# A minibinder against a Lactococcus DUF722 protein

The starting design, a 64-residue minibinder, lay with its first and third helices and an N-terminal loop against a largely helical surface of a DUF722 domain-containing protein from Lactococcus. All structures and binding outcomes here are computational predictions, and none comes from an assay.

Target: MADKLDRLIKDYVTGNLDKQIQSRINTITFKIKYKSKPDNLGIRTAYKGGSEQESALLIQEKLDKALDEDEELNTLLSNKREFDRWWPSEDELVKKALSIYYKKKWTWNGVALDIGTDRSTIFRRLDELKSRLSPYIIW

Starting binder: SPDLPEFPYSERERRFLFSVVVRNAGGLSPAEREALAEKFEGMTDDEIREAVREARAAAERRAQ

Predicted starting complex, target first:
């Protein structure tokens, strides 16, 4: 079975980590804009001048605070940042292997054949990668 | 290039990572937490990353 770090590497390589971040932002945004309104008519009826701008500013401030404080979102962003530090400097063989395996869903035998190396070289390099990343990932 | 994730940690990120360190430290007194907060304010981004790693490693040892 894949461990948690394997899952996170897959999510990063496939772009699913970016999707998870956006999904969490969307969830928080929905909660602030649609579920936590002070009352359905109160803001508009309470503002004698009909100030949609003042209501929007208050909602935006609540949203900014909610995003800043959300532990799940901040964990995803922190882990994304660790991967973004790593990926540009990573060996092209490792990048290609991960891309083929996770995006094309080939077997490791197929990946090794395509890259022109053996599976043991790929697994050793992946194990080295995990050792470098794991200490900095927030679980 | 400004598109790379080499920008300094934001204030939000620093506060989040401080909270991770505190959670993994295992019961700091108020005075210890304040001292750590002051130390944390003076850290570079790399020092913060290392503080997180060290706090998590220490927590793992205690859970042993």
């Amino acid at each position: 079975m894949a461990d948690k770090l394997d899952r996170l590497i897959k999510d990063y390589v496939t772009g699913n980590l970016d999707k998870q971040i956006q999904s969490r932002i969307n969830t928080i945004t929905f909660k602030i804009k649609y579920k936590s309104k002070p009352d359905n008519l109160g803001i508009r009826t309470a503002y004698k001048g009909g100030s949609e701008q003042e209501s929007a500013l208050l909602i935006q401030e609540k949203l900014d605070k909610a995003l800043d404080e959300d532990e799940e979102l901040n964990t995803l962003l922190s882990n994304k940042r660790e991967f973004d530090r790593w990926w540009p400097s990573e060996d092209e063989l490792v990048k290609k292997a991960l891309s083929i395996y996770y995006k094309k869903k080939w077997t490791w035998n197929g990946v090794a054949l395509d890259i022109g190396t053996d599976r043991s070289t790929i697994f050793r390099r992946l194990d080295e990668l995990k050792s470098r990343l794991s200490p900095y990932i927030i679980w | 290039s400004p598109d790379l994730p080499e920008f300094p940690y934001s204030e939000r990120e620093r506060r989040f990572l401080f909270s991770v360190v505190v959670r993994n430290a295992g019961g700091l007194s108020p005075a210890e937490r304040e001292a750590l907060a002051e130390k944390f304010e003076g850290m570079t981004d790399d020092e913060i990353r290392e503080a997180v790693r060290e706090a998590r490693a220490a927590a793992e040892r205690r859970a042993q």

On the binder's first helix, Arg12, Glu13 and Arg23 formed salt bridges with target Asp68, Arg81 and Glu71, while Phe16 and Val20 met target Ile138. Its third helix faced target Glu82, Arg85 and Pro135 through Ile137. Each step swapped binder residues in the baseline, the best design so far, initially this one.

## 1. Positions 9 and 16

Predicted affinity for p.Tyr9Gln/p.Phe16Gln fell far below the baseline. Binder Tyr9 had rested against target Arg81, and Phe16 against target Asn74, Thr75 and Ile138. The variant could not be placed reliably, perhaps because glutamines lack those broad aromatic faces.

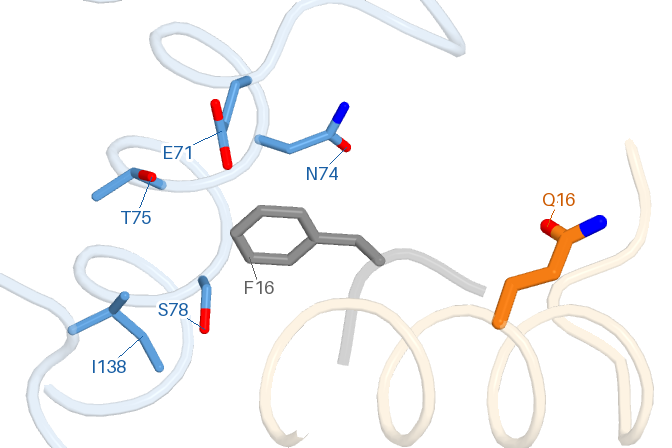
The p.Phe16Gln swap overlaid on the earlier pose near target Asn74, Thr75 and Ile138, with the old side chain gray, the new one orange and target residues blue. Here and below, any dashes link polar atoms that lie close in one sampled model; only those that persist from model to model count as bonds in the text.

## 2. Positions 9 and 53

The p.Tyr9Trp/p.Arg53Met variant was expected to bind far more weakly, and its placement was uncertain. Binder Arg53 had lain against target Pro135 and Tyr136. Methionine removed its charge while tryptophan enlarged the ring beside target Arg81; either could have been responsible.

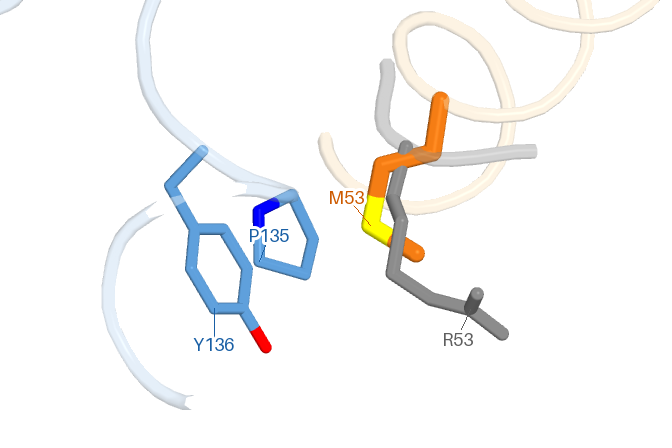
The p.Arg53Met swap with target Pro135 and Tyr136.

## 3. Positions 23 and 50

According to the model, p.Arg23Tyr/p.Glu50Thr likely diminished binding greatly. No dependable pose emerged. Tyrosine could not reproduce binder Arg23's salt bridge to target Glu71, plausibly the larger loss, since binder Glu50 had only grazed target Tyr136.

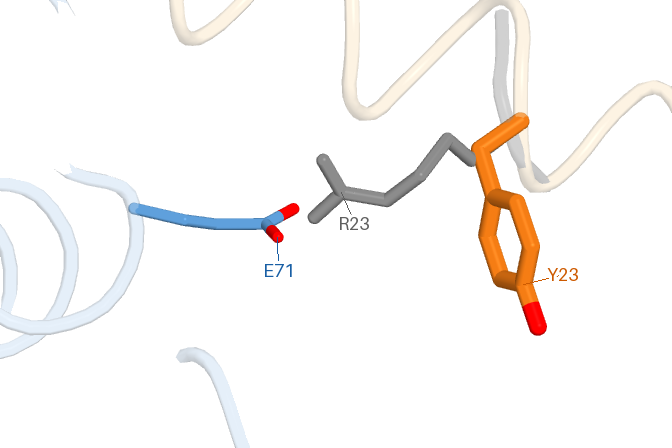
The p.Arg23Tyr swap overlaid on the earlier pose near target Glu71.

## 4. Positions 5, 16 and 49

Computed affinity declined steeply with p.Pro5Val/p.Phe16Leu/p.Arg49Gln, leaving the pose unresolved. Binder Pro5 had no lasting contact, but Arg49 had formed a salt bridge with target Glu82 and leaned on target Arg85 and Tyr136. Glutamine removed that charge, and leucine replaced Phe16's flat ring.

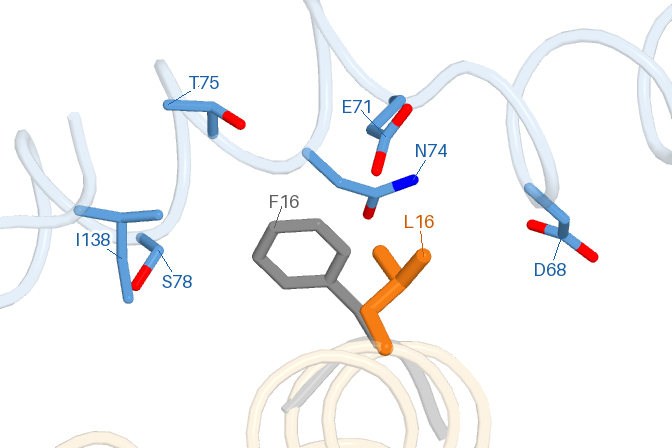
The p.Phe16Leu swap overlaid on the earlier pose near target Asn74, Thr75 and Ile138.

## 5. Positions 13 and 53

Against the baseline, p.Glu13Gln/p.Arg53Thr was predicted to bind much more weakly. No trustworthy arrangement was found. Glutamine neutralized the binder's partner for target Arg81, and threonine probably lacked Arg53's reach toward target Pro135 and Tyr136.

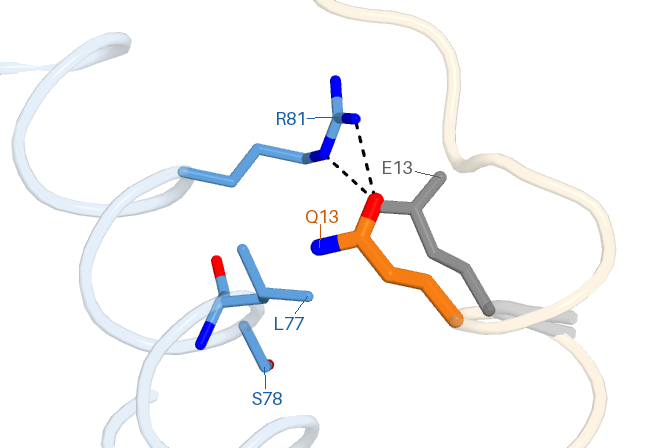
The p.Glu13Gln swap with target Leu77, Ser78 and Arg81.

## 6. Positions 9 and 49

The model suggested that p.Tyr9Arg/p.Arg49Tyr had little effect on binding, so the baseline stayed. Binder Arg9 gave up Tyr9's packing against target Arg81 and took over the salt bridge to target Glu82, close to the like-charged target Arg85. Binder Tyr49 hydrogen-bonded to that glutamate and still touched target Tyr136.

Binder Phe7 and Glu13 gained packing against target Arg81, and Phe7 also against target Arg85, while binder Arg53 lost target Tyr136. The exchanges apparently balanced.

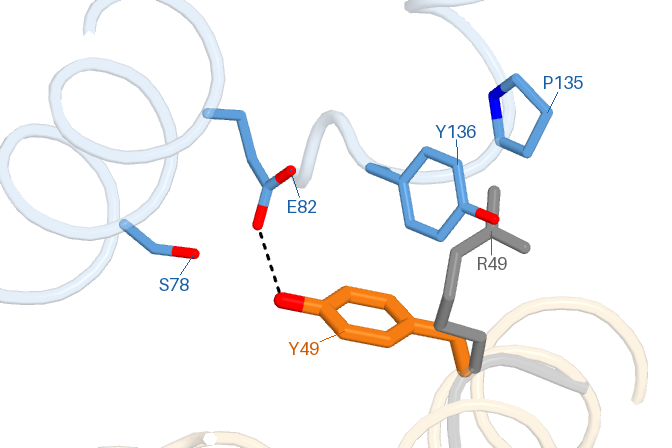
The p.Arg49Tyr swap with target Glu82 and Tyr136, the old binder overlaid on the new pose.

## 7. Positions 9 and 49 again

Predicted affinity dropped sharply with p.Tyr9Trp/p.Arg49Lys, and the binder had no reliable position. Lysine kept the charge that had paired with target Glu82, but lacked arginine's flat, multiply hydrogen-bonding tip. Tryptophan beside target Arg81, shared with step 2, was also suspect.

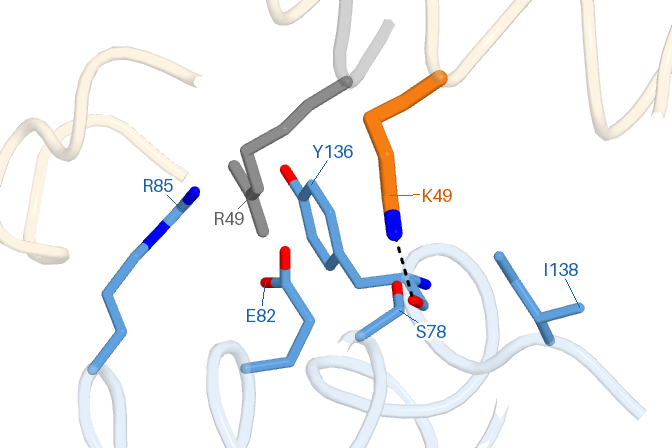
The p.Arg49Lys swap with target Glu82, Arg85 and Tyr136.

## 8. Positions 23 and 53

The p.Arg23Gly/p.Arg53Lys variant was modelled as a far weaker binder, with an uncertain pose. Glycine removed the side chain serving target Glu71 and may have loosened the helix. Lysine might also have fitted target Pro135 and Tyr136 less well than arginine.

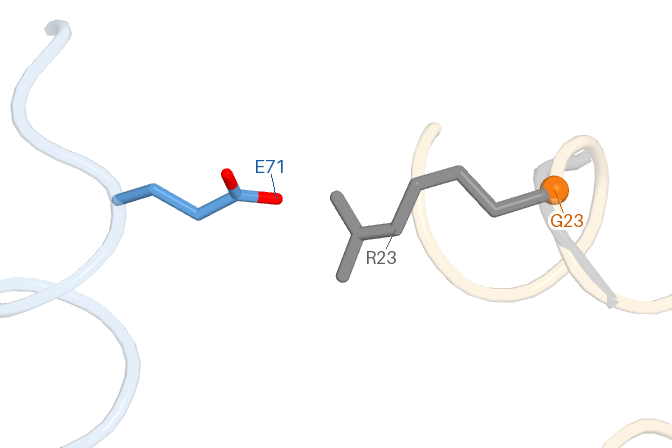
The p.Arg23Gly swap overlaid on the earlier pose near target Glu71.

## 9. Positions 5 and 49

By the model's account, p.Pro5Arg/p.Arg49Val likely diminished binding. Binder Arg5, like the proline, found no lasting partner. Val49 touched target Pro135 and Tyr136 but surrendered the salt bridge to target Glu82.

Binder Tyr9 traded target Arg81 for a hydrogen bond to that glutamate, and Phe7 engaged target Arg85. These gains apparently fell short, as binder Arg12 and Arg53 also lost packing against target Asp68 and Pro135, respectively.

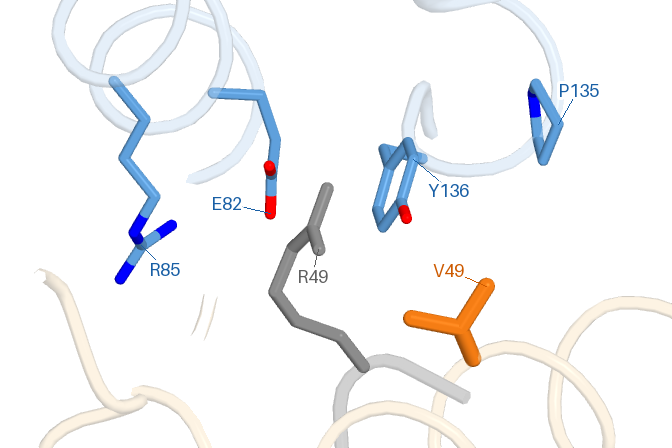
The p.Arg49Val swap with target Glu82, Pro135 and Tyr136.

## 10. Positions 16 and 49

Computed affinity for p.Phe16Tyr/p.Arg49Ala lay far below the baseline, with no convincing placement. Tyrosine added a hydroxyl to the ring that had met target Thr75 and Ile138, while alanine could not bond with target Glu82. Their effects could not be separated.

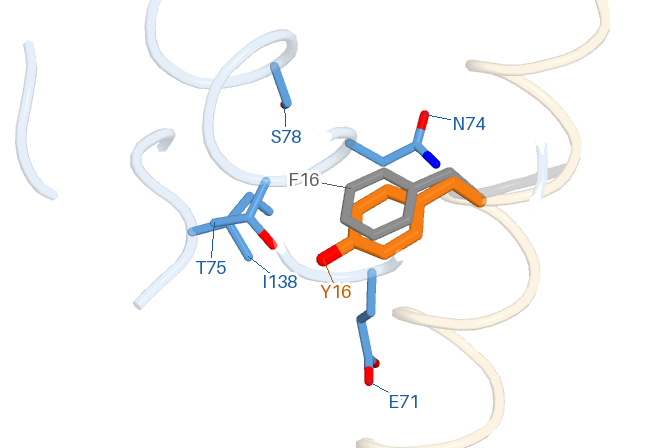
The p.Phe16Tyr swap overlaid on the earlier pose near target Asn74, Thr75 and Ile138.

## 11. Positions 13, 16 and 56

The p.Glu13Asp/p.Phe16Asn/p.Arg56Glu variant was expected to bind much more weakly and could not be positioned reliably. Aspartate shortened the reach toward target Arg81, and asparagine removed the ring. Glutamate could not donate the hydrogen bond that binder Arg56 had made to the backbone of target Ile137.

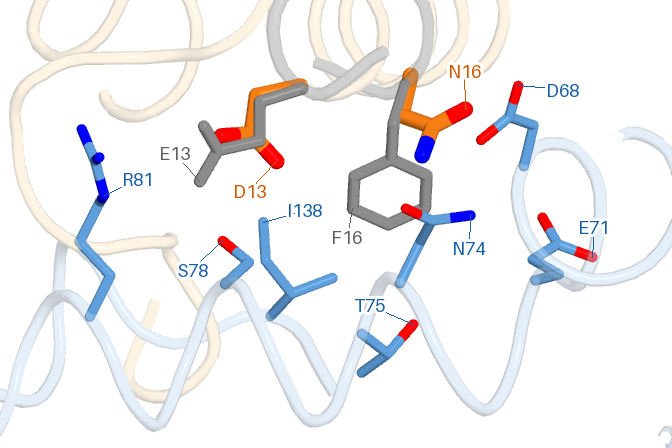
The p.Phe16Asn and p.Glu13Asp swaps overlaid on the earlier pose near target Asn74, Arg81 and Ile138.

## 12. Positions 7, 23 and 50

In the model, p.Phe7Trp/p.Arg23Glu/p.Glu50Asp left binding about unchanged, and the baseline stayed. The pose, however, differed. Binder Phe7 had hydrogen-bonded through its backbone to target Arg81, whereas Trp7 lay against target Asn26, Thr29 and Tyr34.

Binder Glu23 paired with target Lys80 instead of Glu71, near the like-charged target Asp18 and Asp84, and binder Asp50 had no lasting contact. The tie therefore did not show that the original site tolerated charge reversal.

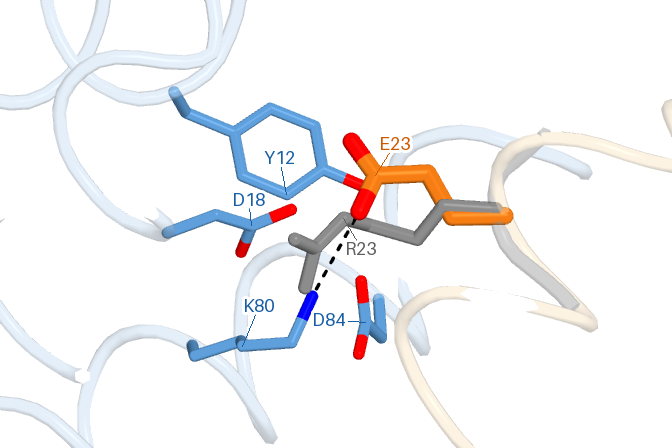
The p.Arg23Glu swap with target Asp18, Lys80 and Asp84, the old binder overlaid on the new pose.

## 13. Positions 16 and 50

Predicted affinity declined greatly with p.Phe16Gln/p.Glu50Tyr, and the pose was undetermined. Since binder Glu50 had only brushed target Tyr136, losing the ring against target Asn74, Thr75 and Ile138 seemed the likelier cause.

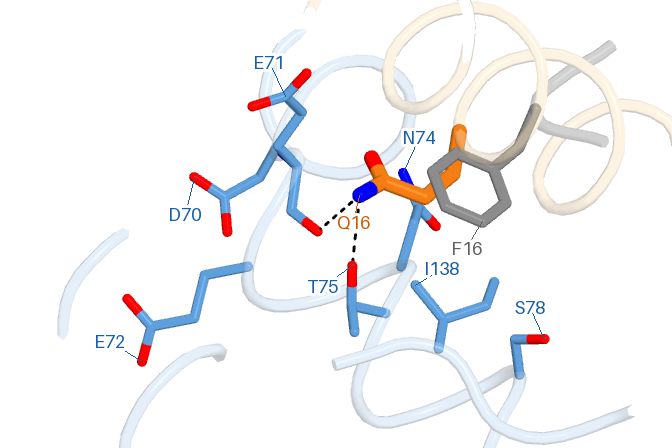
The p.Phe16Gln swap with target Asn74, Thr75 and Ile138.

## 14. Positions 5, 50 and 56

The p.Pro5Ala/p.Glu50Arg/p.Arg56Asn variant was predicted to bind far more tightly and became the baseline. Binder Asn56 hydrogen-bonded to the backbones of target Pro135 and Ile137, where arginine had reached only the latter. An amide can both donate and accept hydrogen bonds, which suits exposed backbone.

Binder Arg23 also gained a hydrogen bond to the backbone of target Trp139. Neither Ala5 nor Arg50 had a lasting contact, but their contributions could not be excluded.

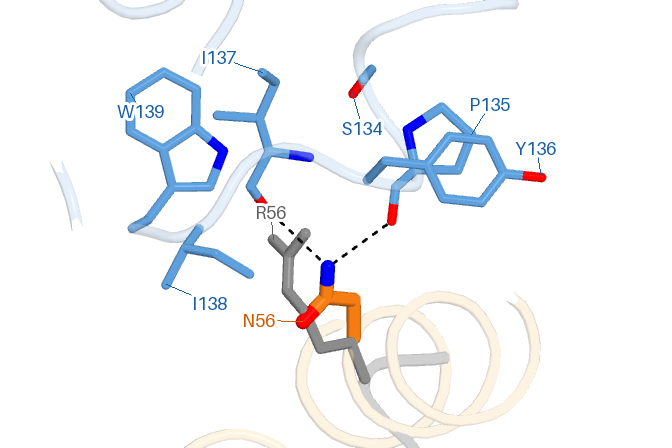
The p.Arg56Asn swap with target Pro135, Ile137 and Trp139.

## 15. Positions 1, 16 and 53

The model indicated that p.Ser1Glu/p.Phe16Trp/p.Arg53Thr likely weakened binding greatly relative to the new baseline. No credible pose remained. Binder Ser1 had no lasting partner, but tryptophan may have crowded Phe16's site at target Asn74, Thr75 and Ser78. Threonine again shortened the side chain facing target Pro135 and Tyr136.

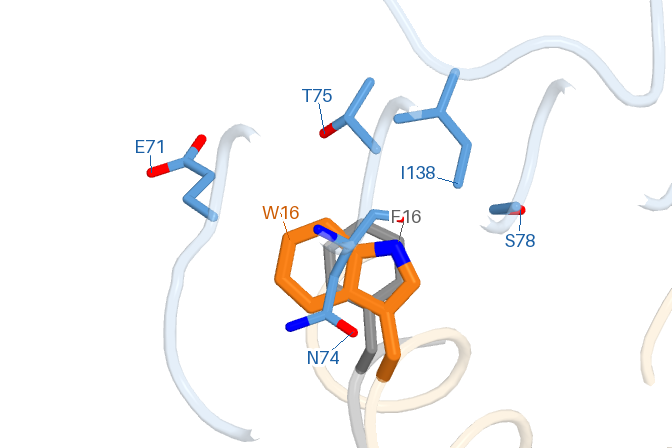
The p.Phe16Trp swap with target Asn74, Thr75 and Ser78.

## 16. Positions 3 and 4

Computed affinity improved with p.Asp3Ser/p.Leu4Pro, and both swaps were kept. Binder Asp3 had lacked a lasting contact, and Leu4 had only skimmed target Arg85. Now Ser3 made a backbone hydrogen bond to target Ser89, and Pro4 nestled against target Arg85 and Trp86.

Binder Pro2 also settled against target Ser89, Glu90 and Arg132. The added proline may have stiffened the loop, while losing aspartate may have eased repulsion from target Glu90.

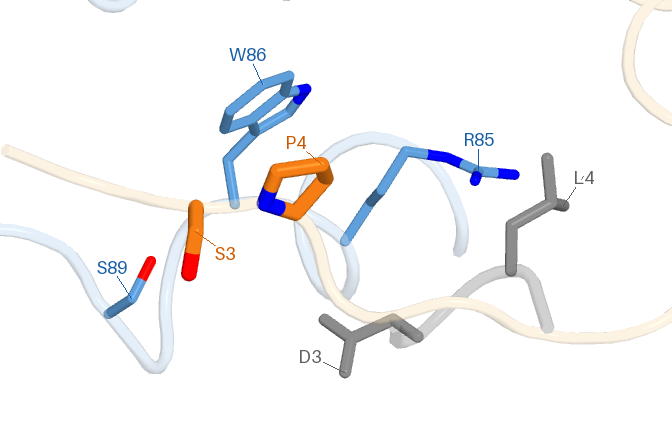
The p.Leu4Pro and p.Asp3Ser swaps with target Arg85, Trp86 and Ser89, the old binder overlaid on the new pose.

## The resulting design

The best design carried p.Asp3Ser/p.Leu4Pro/p.Pro5Ala/p.Glu50Arg/p.Arg56Asn. Its interface was modelled with confidence, and its predicted binding far exceeded the starting design's.

Final binder: SPSPAEFPYSERERRFLFSVVVRNAGGLSPAEREALAEKFEGMTDDEIRRAVREANAAAERRAQ

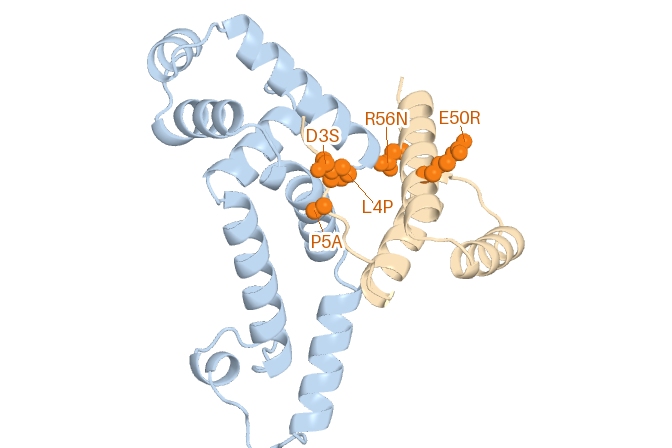
The whole final complex, target pale blue and binder pale orange, with side chains that differ from the start as orange spheres.

## What the target wants

No swap was tried alone, so these preferences remain inferences. On the first helix, the predictions favored binder Phe16 against target Asn74, Thr75, Ser78 and Ile138, with hydrophobic Val20 alongside. Complementary charges surrounded them: binder Arg15 for target Asp68, Glu13 for target Arg81 and Arg23 for target Glu71.

On the third helix, they favored binder Arg49 facing target Glu82, Arg53 against target Pro135 and Tyr136, and a short amide at 56 for the target's backbone. In the binder's loop, they favored Tyr9 against target Arg81 and a proline-rich stretch along target Arg85 through Glu90.

The predictions argued against replacing binder Phe16, Glu13 or Arg53, even with similar residues, and against tryptophan at 9. Removing Arg49 left predicted binding intact only when tyrosine replaced it and arginine at 9 supplied the positive charge for target Glu82.